# Reading a nanobody interface on a CheW-like protein

The starting design is a nanobody whose three CDR loops rest mainly against strands of its target, a bacterial CheW-like domain-containing protein.

Starting nanobody: QVQLQESGGGLVQAGGSLRLSCAASGFLFSILTYGWYRQAPGKEREFVAWIKWDGSTDYADSVKGRFTISRDNAKNTVYLQMNSLKPEDTAVYYCARGLNPRDWDDDYWGQGTQVTVSS

Target: MDIFIFEAAGHNLAIEAKYVYRIADSVNIVPVPLMPSCYEGLLYYRGDLFDVIDMGRLMERDASLLHDDPVIILLKWDIGKLGLIPDRIVGMKWVEHDGASGTVIGQEGDAAKLMTPDDIWHKLTGLAYGT

Predicted starting complex, target first:
């Protein structure tokens, strides 16, 4: 499977490339009050509405890395749409398919944790609802 | 919105060759997949070739053995070498980009370059 790798709060994270819809830059995010600190706001992109989150602050509540002119990884899957702001984009890789969420992919200092869009969504809703 | 620039089209006789170029901008070139499509008058845009970020390629059956797609990461440029051209290859040729083959970002289609092959 092809995986998309990015860094957030000092961790390498991987998402299956089939979930990555677009990488956007130079976009306007509309802030939403009373959301967790990782929630950046709403983005309209080509007729779709995306919830945009800072992945560094999602992974580490104390993370304070500023993003000048951020890129946004737009995810689209069966039931959801998310925009992810990484600390940086690492690259693309092909890996032998074993598919399990939470699996560490790669070795040494290049290891990345495989996540699904649903894993990210559940982490976000856990912060928003205190669950 | 146009962020890809095609060039290298022109008039050529059957059996001739042309090399098309697609100049890309931005820091994402090395992680993207690029494709070439063509559209003849009154027809739907059709697939010609793609090249992935890892250098793997695919071609339409109608161009296999005659066309070669390549990329130069140092110049952020994708090429289509077209050999043994036929009148049927006459079309406007478009460059496309995306993360996955055949799932192209519709905001990033170029203006196209005309290729005309005379008999």
């Amino acid at each position: 499977m092809d995986i998309f790798i990015f860094e957030a709060a000092g961790h390498n994270l991987a998402i299956e490339a089939k979930y990555v819809y677009r990488i956007a830059d130079s976009v306007n995010i509309v802030p939403v009050p009373l959301m967790p600190s990782c929630y950046e706001g709403l983005l309209y992109y080509r007729g779709d509405l995306f919830d945009v989150i800072d992945m560094g602050r999602l992974m580490e509540r104390d993370a304070s890395l500023l993003h000048d002119d951020p890129v946004i990884i737009l995810l689209k899957w069966d039931i959801g749409k998310l925009g992810l702001i990484p600390d940086r984009i690492v690259g693309m890789k092909w890996v032998e398919h074993d598919g399990a969420s939470g699996t560490v992919i790669g070795q040494e200092g290049d290891a990345a944790k495989l996540m699904t869009p649903d894993d990210i969504w559940h982490k976000l809703t856990g912060l928003a609802y205190g669950t | 919105q146009v962020q890809l620039q095609e060039s290298g089209g022109g008039l050529v006789q059957a059996g001739g060759s042309l090399r098309l170029s697609c100049a890309a901008s931005g820091f994402l070139f090395s992680i993207l997949t690029y494709g070439w499509y063509r559209q003849a008058p009154g027809k739907e845009r059709e697939f010609v070739a793609w090249i992935k970020w890892d250098g793997s390629t695919d071609y339409a059956d109608s161009v296999k053995g005659r066309f070669t797609i390549s990329r130069d990461n140092a110049k952020n440029t994708v090429y289509l070498q077209m050999n043994s051209l036929k009148p049927e290859d006459t079309a406007v040729y478009y460059c496309a980009r995306g993360l996955n083959p055949r799932d192209w970002d519709d905001d990033y289609w170029g203006q196209g370059t005309q290729v005309t092959v005379s008999s």

Every structure here, and every gain, loss or tie, is computed rather than measured. Numbering is sequential along each chain, with no antibody scheme, and residues belong to the nanobody unless labelled as the target's.

In CDR1, F27, L28 and I31 meet nonpolar surface. In CDR2, K52 pairs with target D2, and W53 lies along the strand around target M92. CDR3 sets L99 against target V20 and I23, while its aspartates pair with target R22 and R46. Each variant is built from, and ranked against, the current lead, initially this design.

## Variant 1

What follows from I to L at position 31 with D to W at position 107? I31 rests on target F4, G91 and M92, and D107 forms a salt bridge with target R46.

The variant is predicted to bind more weakly and is dropped. It has no reliable modelled placement, so contacts cannot explain the loss.

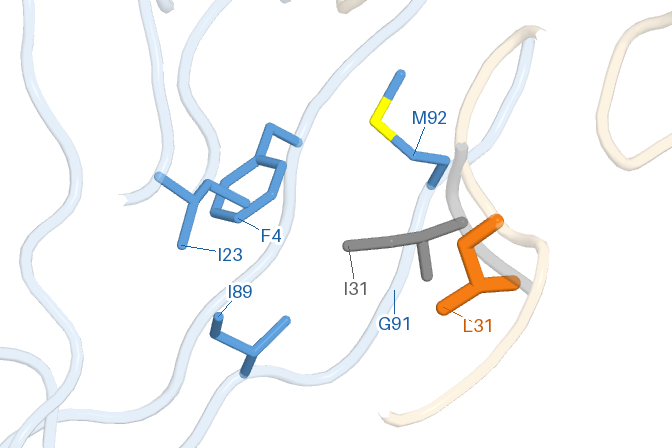
I to L at position 31 is overlaid on the earlier pose, with the old side chain gray, the new orange, and target F4, I23, I89, G91 and M92 blue. Here and below, any dashes link polar atoms that lie close in one sampled model; some don't hold up in repeat predictions, and the text doesn't count them.

## Variant 2

K52 and D107 form salt bridges with target D2 and R46, respectively. How does K to H at position 52 fare alongside D to I at position 107?

The pair underperforms in silico and is set aside. Its pose is uncertain, though losing complementary charges is a plausible cause.

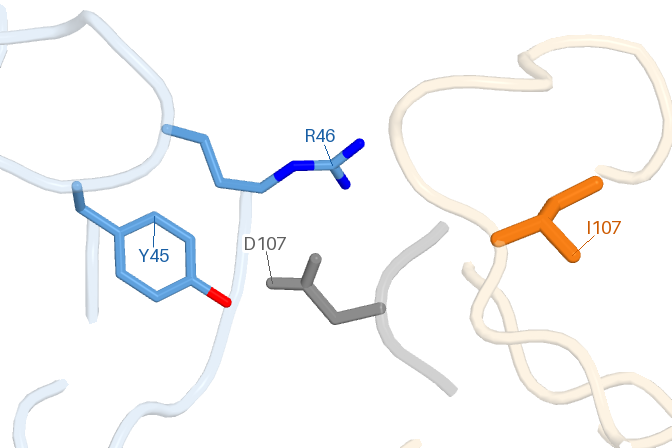
D to I at position 107 is overlaid on the earlier pose near target Y45 and R46.

## Variant 3

What does L to Y at position 32 do, given that L32 has no consistent contact with the target?

It is predicted to stabilize the complex, and this variant becomes the current lead. Y32 only grazes target I23. The larger ring may help cover that nonpolar side chain, but so light a contact explains little.

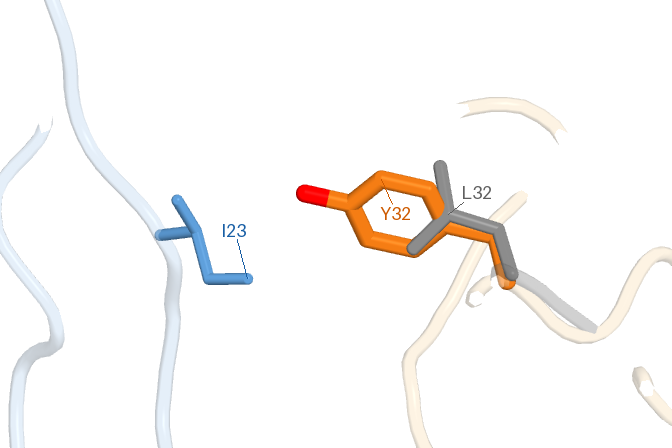
L to Y at position 32 appears beside target I23.

## Variant 4

In the current lead, D106 only brushes target R22 and R46. What comes of D to L at position 106?

Predicted binding is about the same, so D106 stays. L106 makes a backbone hydrogen bond to target R22, and D107 replaces D105 in packing against that arginine. Both aspartates lose their salt bridges to target R46, so gains and losses may cancel.

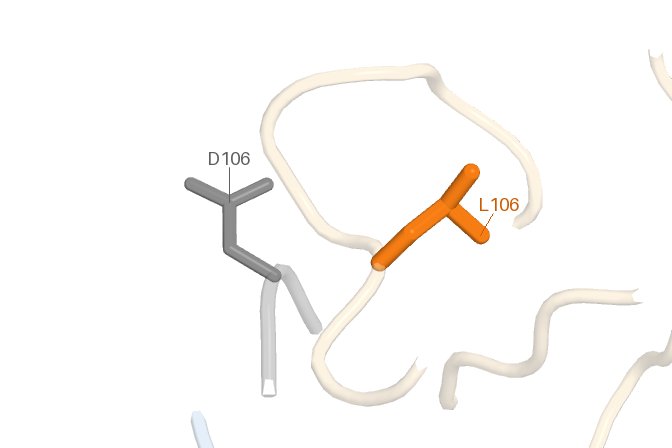
D to L at position 106 is shown with the old binder overlaid on the new pose.

## Variant 5

W53 lies against target D2, M92, K93 and W94, while D107 pairs with target R46. What about W to G at position 53 with D to E at position 107?

This is expected to be a weaker binder and is not kept. E107 preserves the salt bridge, but G53 makes no lasting contact and I31 loses target M92. Removing the ring's broad surface is the likelier cause.

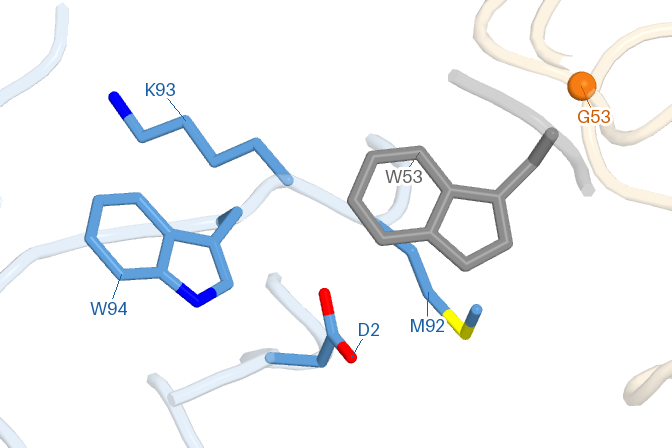
W to G at position 53 faces target D2, M92, K93 and W94.

## Variant 6

How do N to G at position 100 and D to E at position 105 fare together? N100 skims target A17, K18 and V20. D105 leans on target R22 and forms salt bridges with it and target R46.

The variant is predicted to bind far worse and is discarded. No dependable pose emerges. Glycine may loosen the loop, or the longer glutamate may misplace the charge.

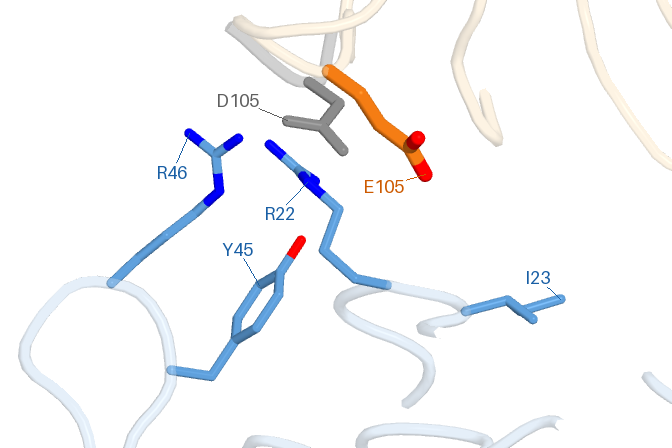
D to E at position 105 appears with target R22, I23, Y45 and R46.

## Variant 7

What does D to L at position 107 do alone, replacing a salt-bridge partner of target R46?

It is predicted to destabilize the complex, so the current lead stands. L107 merely grazes target R22. Backbone hydrogen bonds link Q1 to target D25 and D105 to target R46, and Y32 settles against target I23. However, W53 loses its packing with target D2 and W94, as does D105 with target R22. The cost may lie in this wider rearrangement.

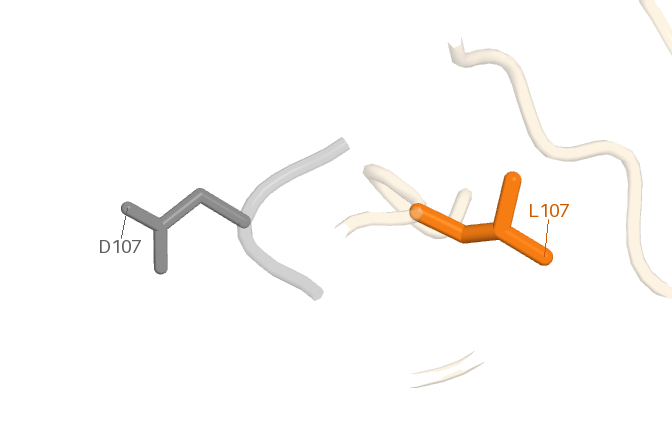
D to L at position 107 is shown with the old binder overlaid on the new pose.

## Variant 8

F27 contacts target V71, and W53 covers target D2 and M92 through W94. What follows from F to W at position 27 with W to N at position 53?

The pair underperforms badly in silico and is dropped. Its placement is unresolved. Losing the ring at 53 would fit variant 5, though added bulk at 27 may contribute.

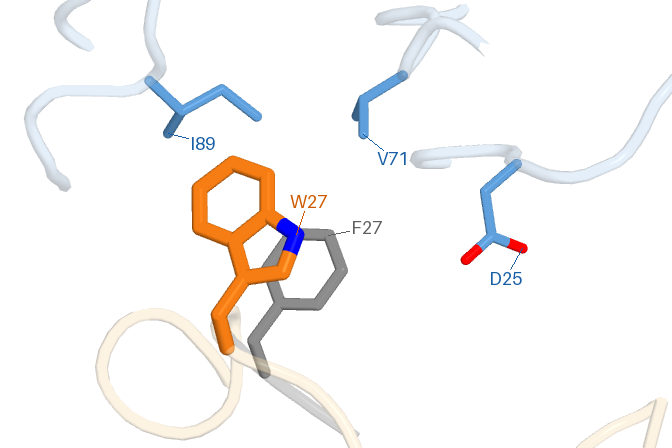
F to W at position 27 appears near target D25, V71 and I89.

## Variant 9

L99 nestles against target V20, R22 and I23. What is the effect of L to W at position 99?

The variant is predicted to bind much more weakly, so leucine stays. There is no trustworthy pose to inspect, but the rigid indole is probably too large for this spot.

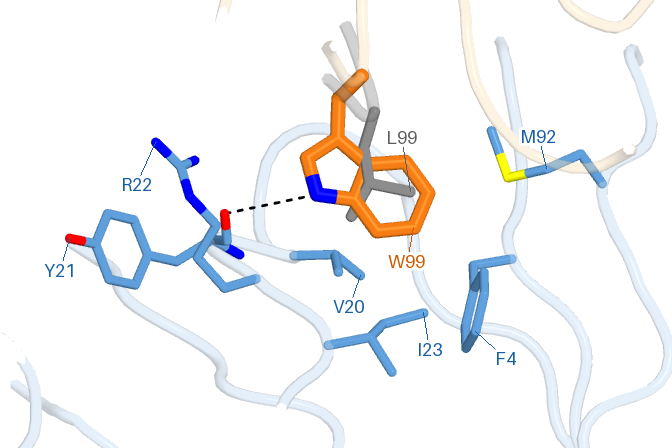
L to W at position 99 is drawn with target F4, V20 through I23, and M92.

## Variant 10

Y32 makes only light contact with target I23. How does Y to D at position 32 fare?

It is expected to give a far weaker binder, and tyrosine is retained. The pose is uncertain. A carboxylate beside nonpolar surface may shed water without gaining a partner, which could make even a lightly touching position sensitive.

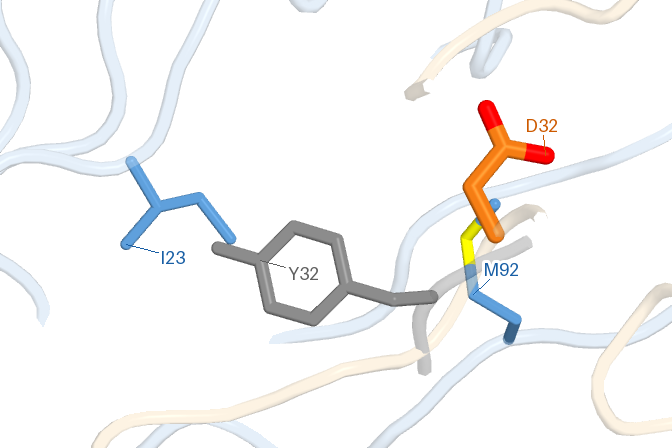
Y to D at position 32 is overlaid on the earlier pose near target I23 and M92.

## Variant 11

What about I to H at position 31 with D to Q at position 107? I31 sits on target F4, G91 and M92, and D107 pairs with target R46.

The combination is predicted to destabilize the complex greatly and is rejected. It cannot be placed reliably. Polar histidine may suit the hydrophobic patch poorly, but neither substitution is tested alone.

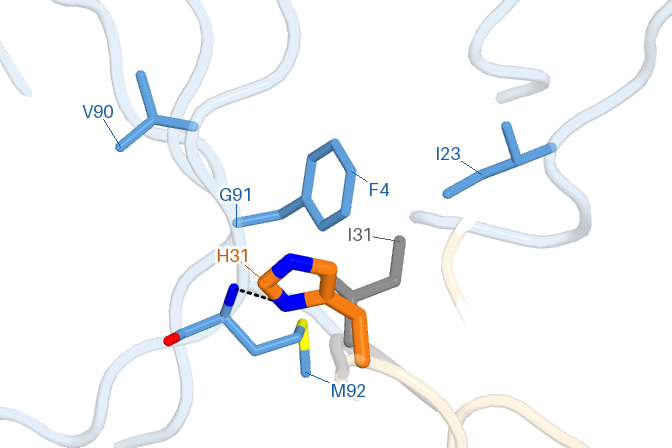
I to H at position 31 faces target F4, I23, V90, G91 and M92.

## Variant 12

In the current lead, L28 contacts target I89, and D105 bridges target R22 and R46. What comes of L to M at position 28 with D to F at position 105?

The variant is predicted to bind worse and is not kept. M28 still meets target I89, whereas F105 offers only a backbone hydrogen bond to target R22. The missing salt bridges are the likelier cost.

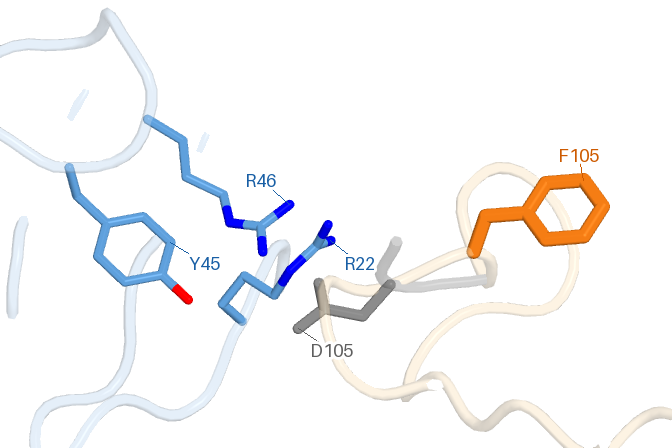
D to F at position 105 appears beside target R22, Y45 and R46.

## Variant 13

How does K to R at position 52 combine with W to Q at position 53? K52 pairs with target D2, and W53 spans target D2 and M92 through W94.

A much weaker binder is expected, so neither carries forward. The pose is unresolved. Since arginine preserves the charge, suspicion falls mainly on the lost aromatic ring.

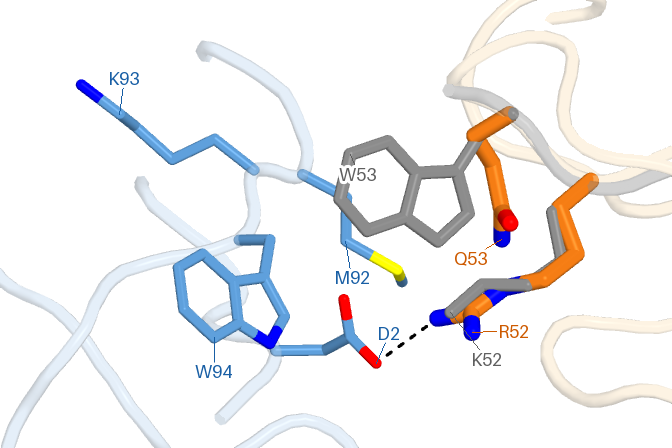
K to R at position 52 and W to Q at position 53 face target D2, M92, K93 and W94.

## Variant 14

I31 covers target F4, G91 and M92, and W53 covers target D2 and M92 through W94. What follows from I to L at position 31 with W to Y at position 53?

Predicted binding is essentially unchanged, and the current lead remains. L31 keeps the same partners. Y53 lies against target D2, M92 and K93, hydrogen bonding to target D2 and the backbone of target K93 and W94. These bonds may offset the smaller ring and a new, repulsive approach of D54 to target D2.

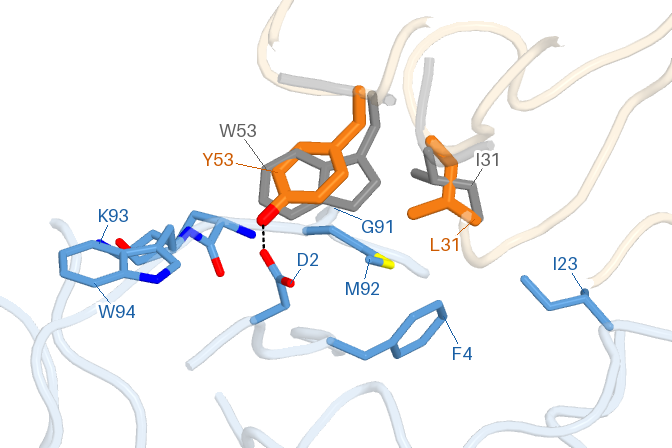
I to L at position 31 and W to Y at position 53 appear with target D2, F4, I23 and G91 through W94.

## Variant 15

F27 rests on target V71, and D107 pairs with target R46. What about F to Y at position 27 with D to A at position 107?

The variant is predicted to bind more tightly and becomes the current lead. Y27 still meets target V71, while A107 hardly reaches target R46. These contacts do not explain the gain, and neither substitution can take sole credit, but the salt bridge at 107 appears dispensable here.

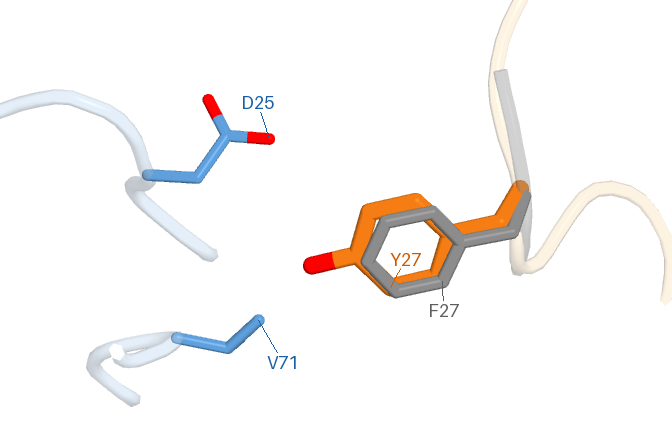
F to Y at position 27 appears near target D25 and V71.

## Variant 16

N100 only skims target A17 and V20. What does N to H at position 100 do?

It outperforms the current lead in silico and is carried forward. H100 presses against target A17 and hydrogen bonds to the backbone of target A17 and V20. Its ring probably supplies both packing surface and well-placed polar atoms.

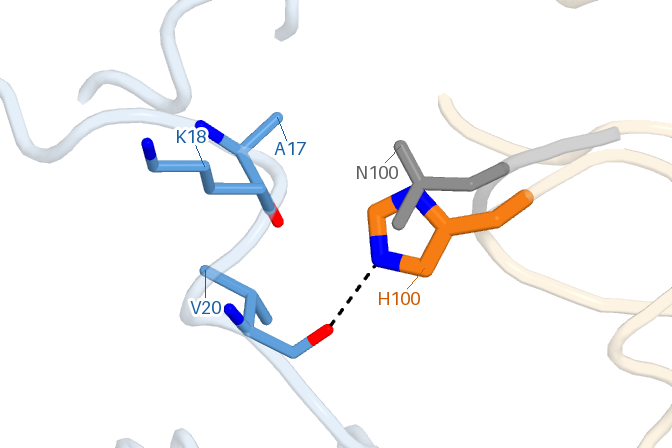
N to H at position 100 faces target A17, K18 and V20.

## Variant 17

How does W to Y at position 53 fare with H to N at position 100? W53 covers target D2 and M92 through W94, and H100 bonds to the backbone of target A17 and V20.

The pair is predicted to bind worse and is dropped. Y53 repeats its contacts from variant 14, while N100 retains only the bond to target A17. Variants 14 and 16 together point to the loss of histidine.

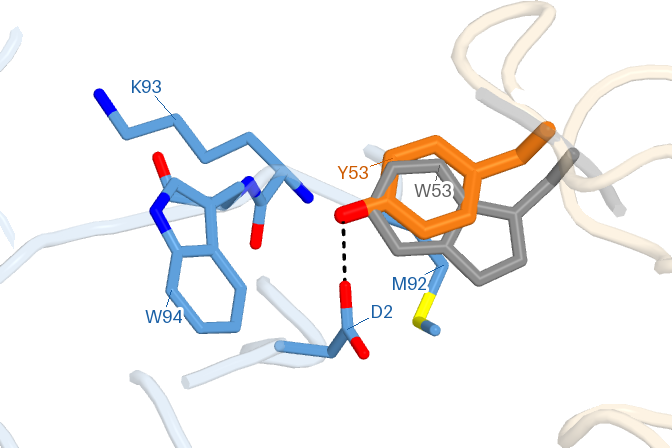
W to Y at position 53 is drawn with target D2, M92, K93 and W94.

## Variant 18

L99 still sits against target V20, R22 and I23. What does L to W at position 99 do with H100 next door?

It is again predicted to bind far more weakly and is discarded. No reliable pose results, and the repeat suggests a size limit that persists with either neighbour.

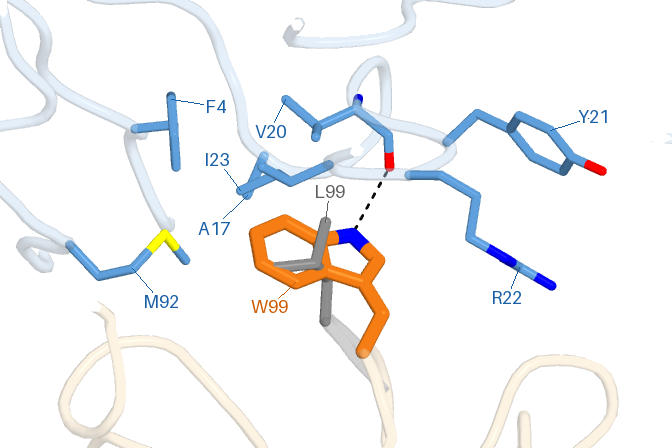
L to W at position 99 appears with target F4, A17, V20 through I23, and M92.

## What this target wants

Variant 16 ranks highest and is predicted to bind far better than the start, carrying Y27, Y32, H100 and A107.

Its sequence: QVQLQESGGGLVQAGGSLRLSCAASGYLFSIYTYGWYRQAPGKEREFVAWIKWDGSTDYADSVKGRFTISRDNAKNTVYLQMNSLKPEDTAVYYCARGLHPRDWDDAYWGQGTQVTVSS

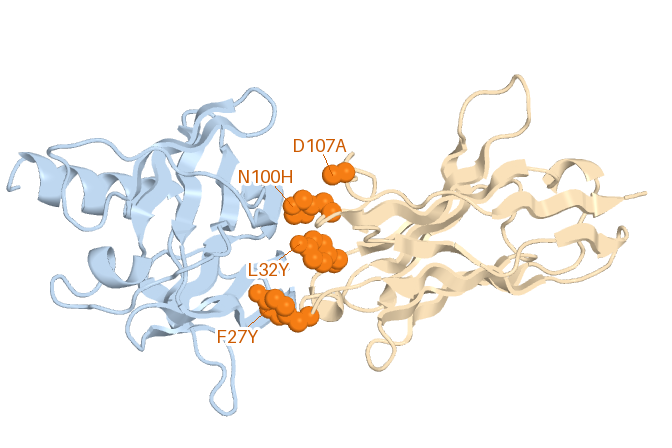
The final complex shows the target in pale blue and the binder in pale orange, with side chains that differ from the start as orange spheres.

The predictions favor aliphatic side chains on the nonpolar surface: L28 on target I89, I31 on target G91 and M92, and L99 on target V20 and I23. They favor an aromatic ring at 53 along the strand around target M92, tyrosine at 32, and histidine at 100 reaching the backbone of target A17 and V20.

Complementary charges complete the modelled interface. K52 pairs with target D2, D103 with target R22, and D105 with target R22 and R46, while W104 adds a backbone hydrogen bond to target R22. Charge seems less necessary at 106 and 107, although leucine at 107 is disfavored.

The predictions argue against tryptophan at 99 and aspartate at 32. Less directly, since the evidence comes from paired substitutions, they also discourage removing the ring at 53, placing histidine at 31 or replacing D105.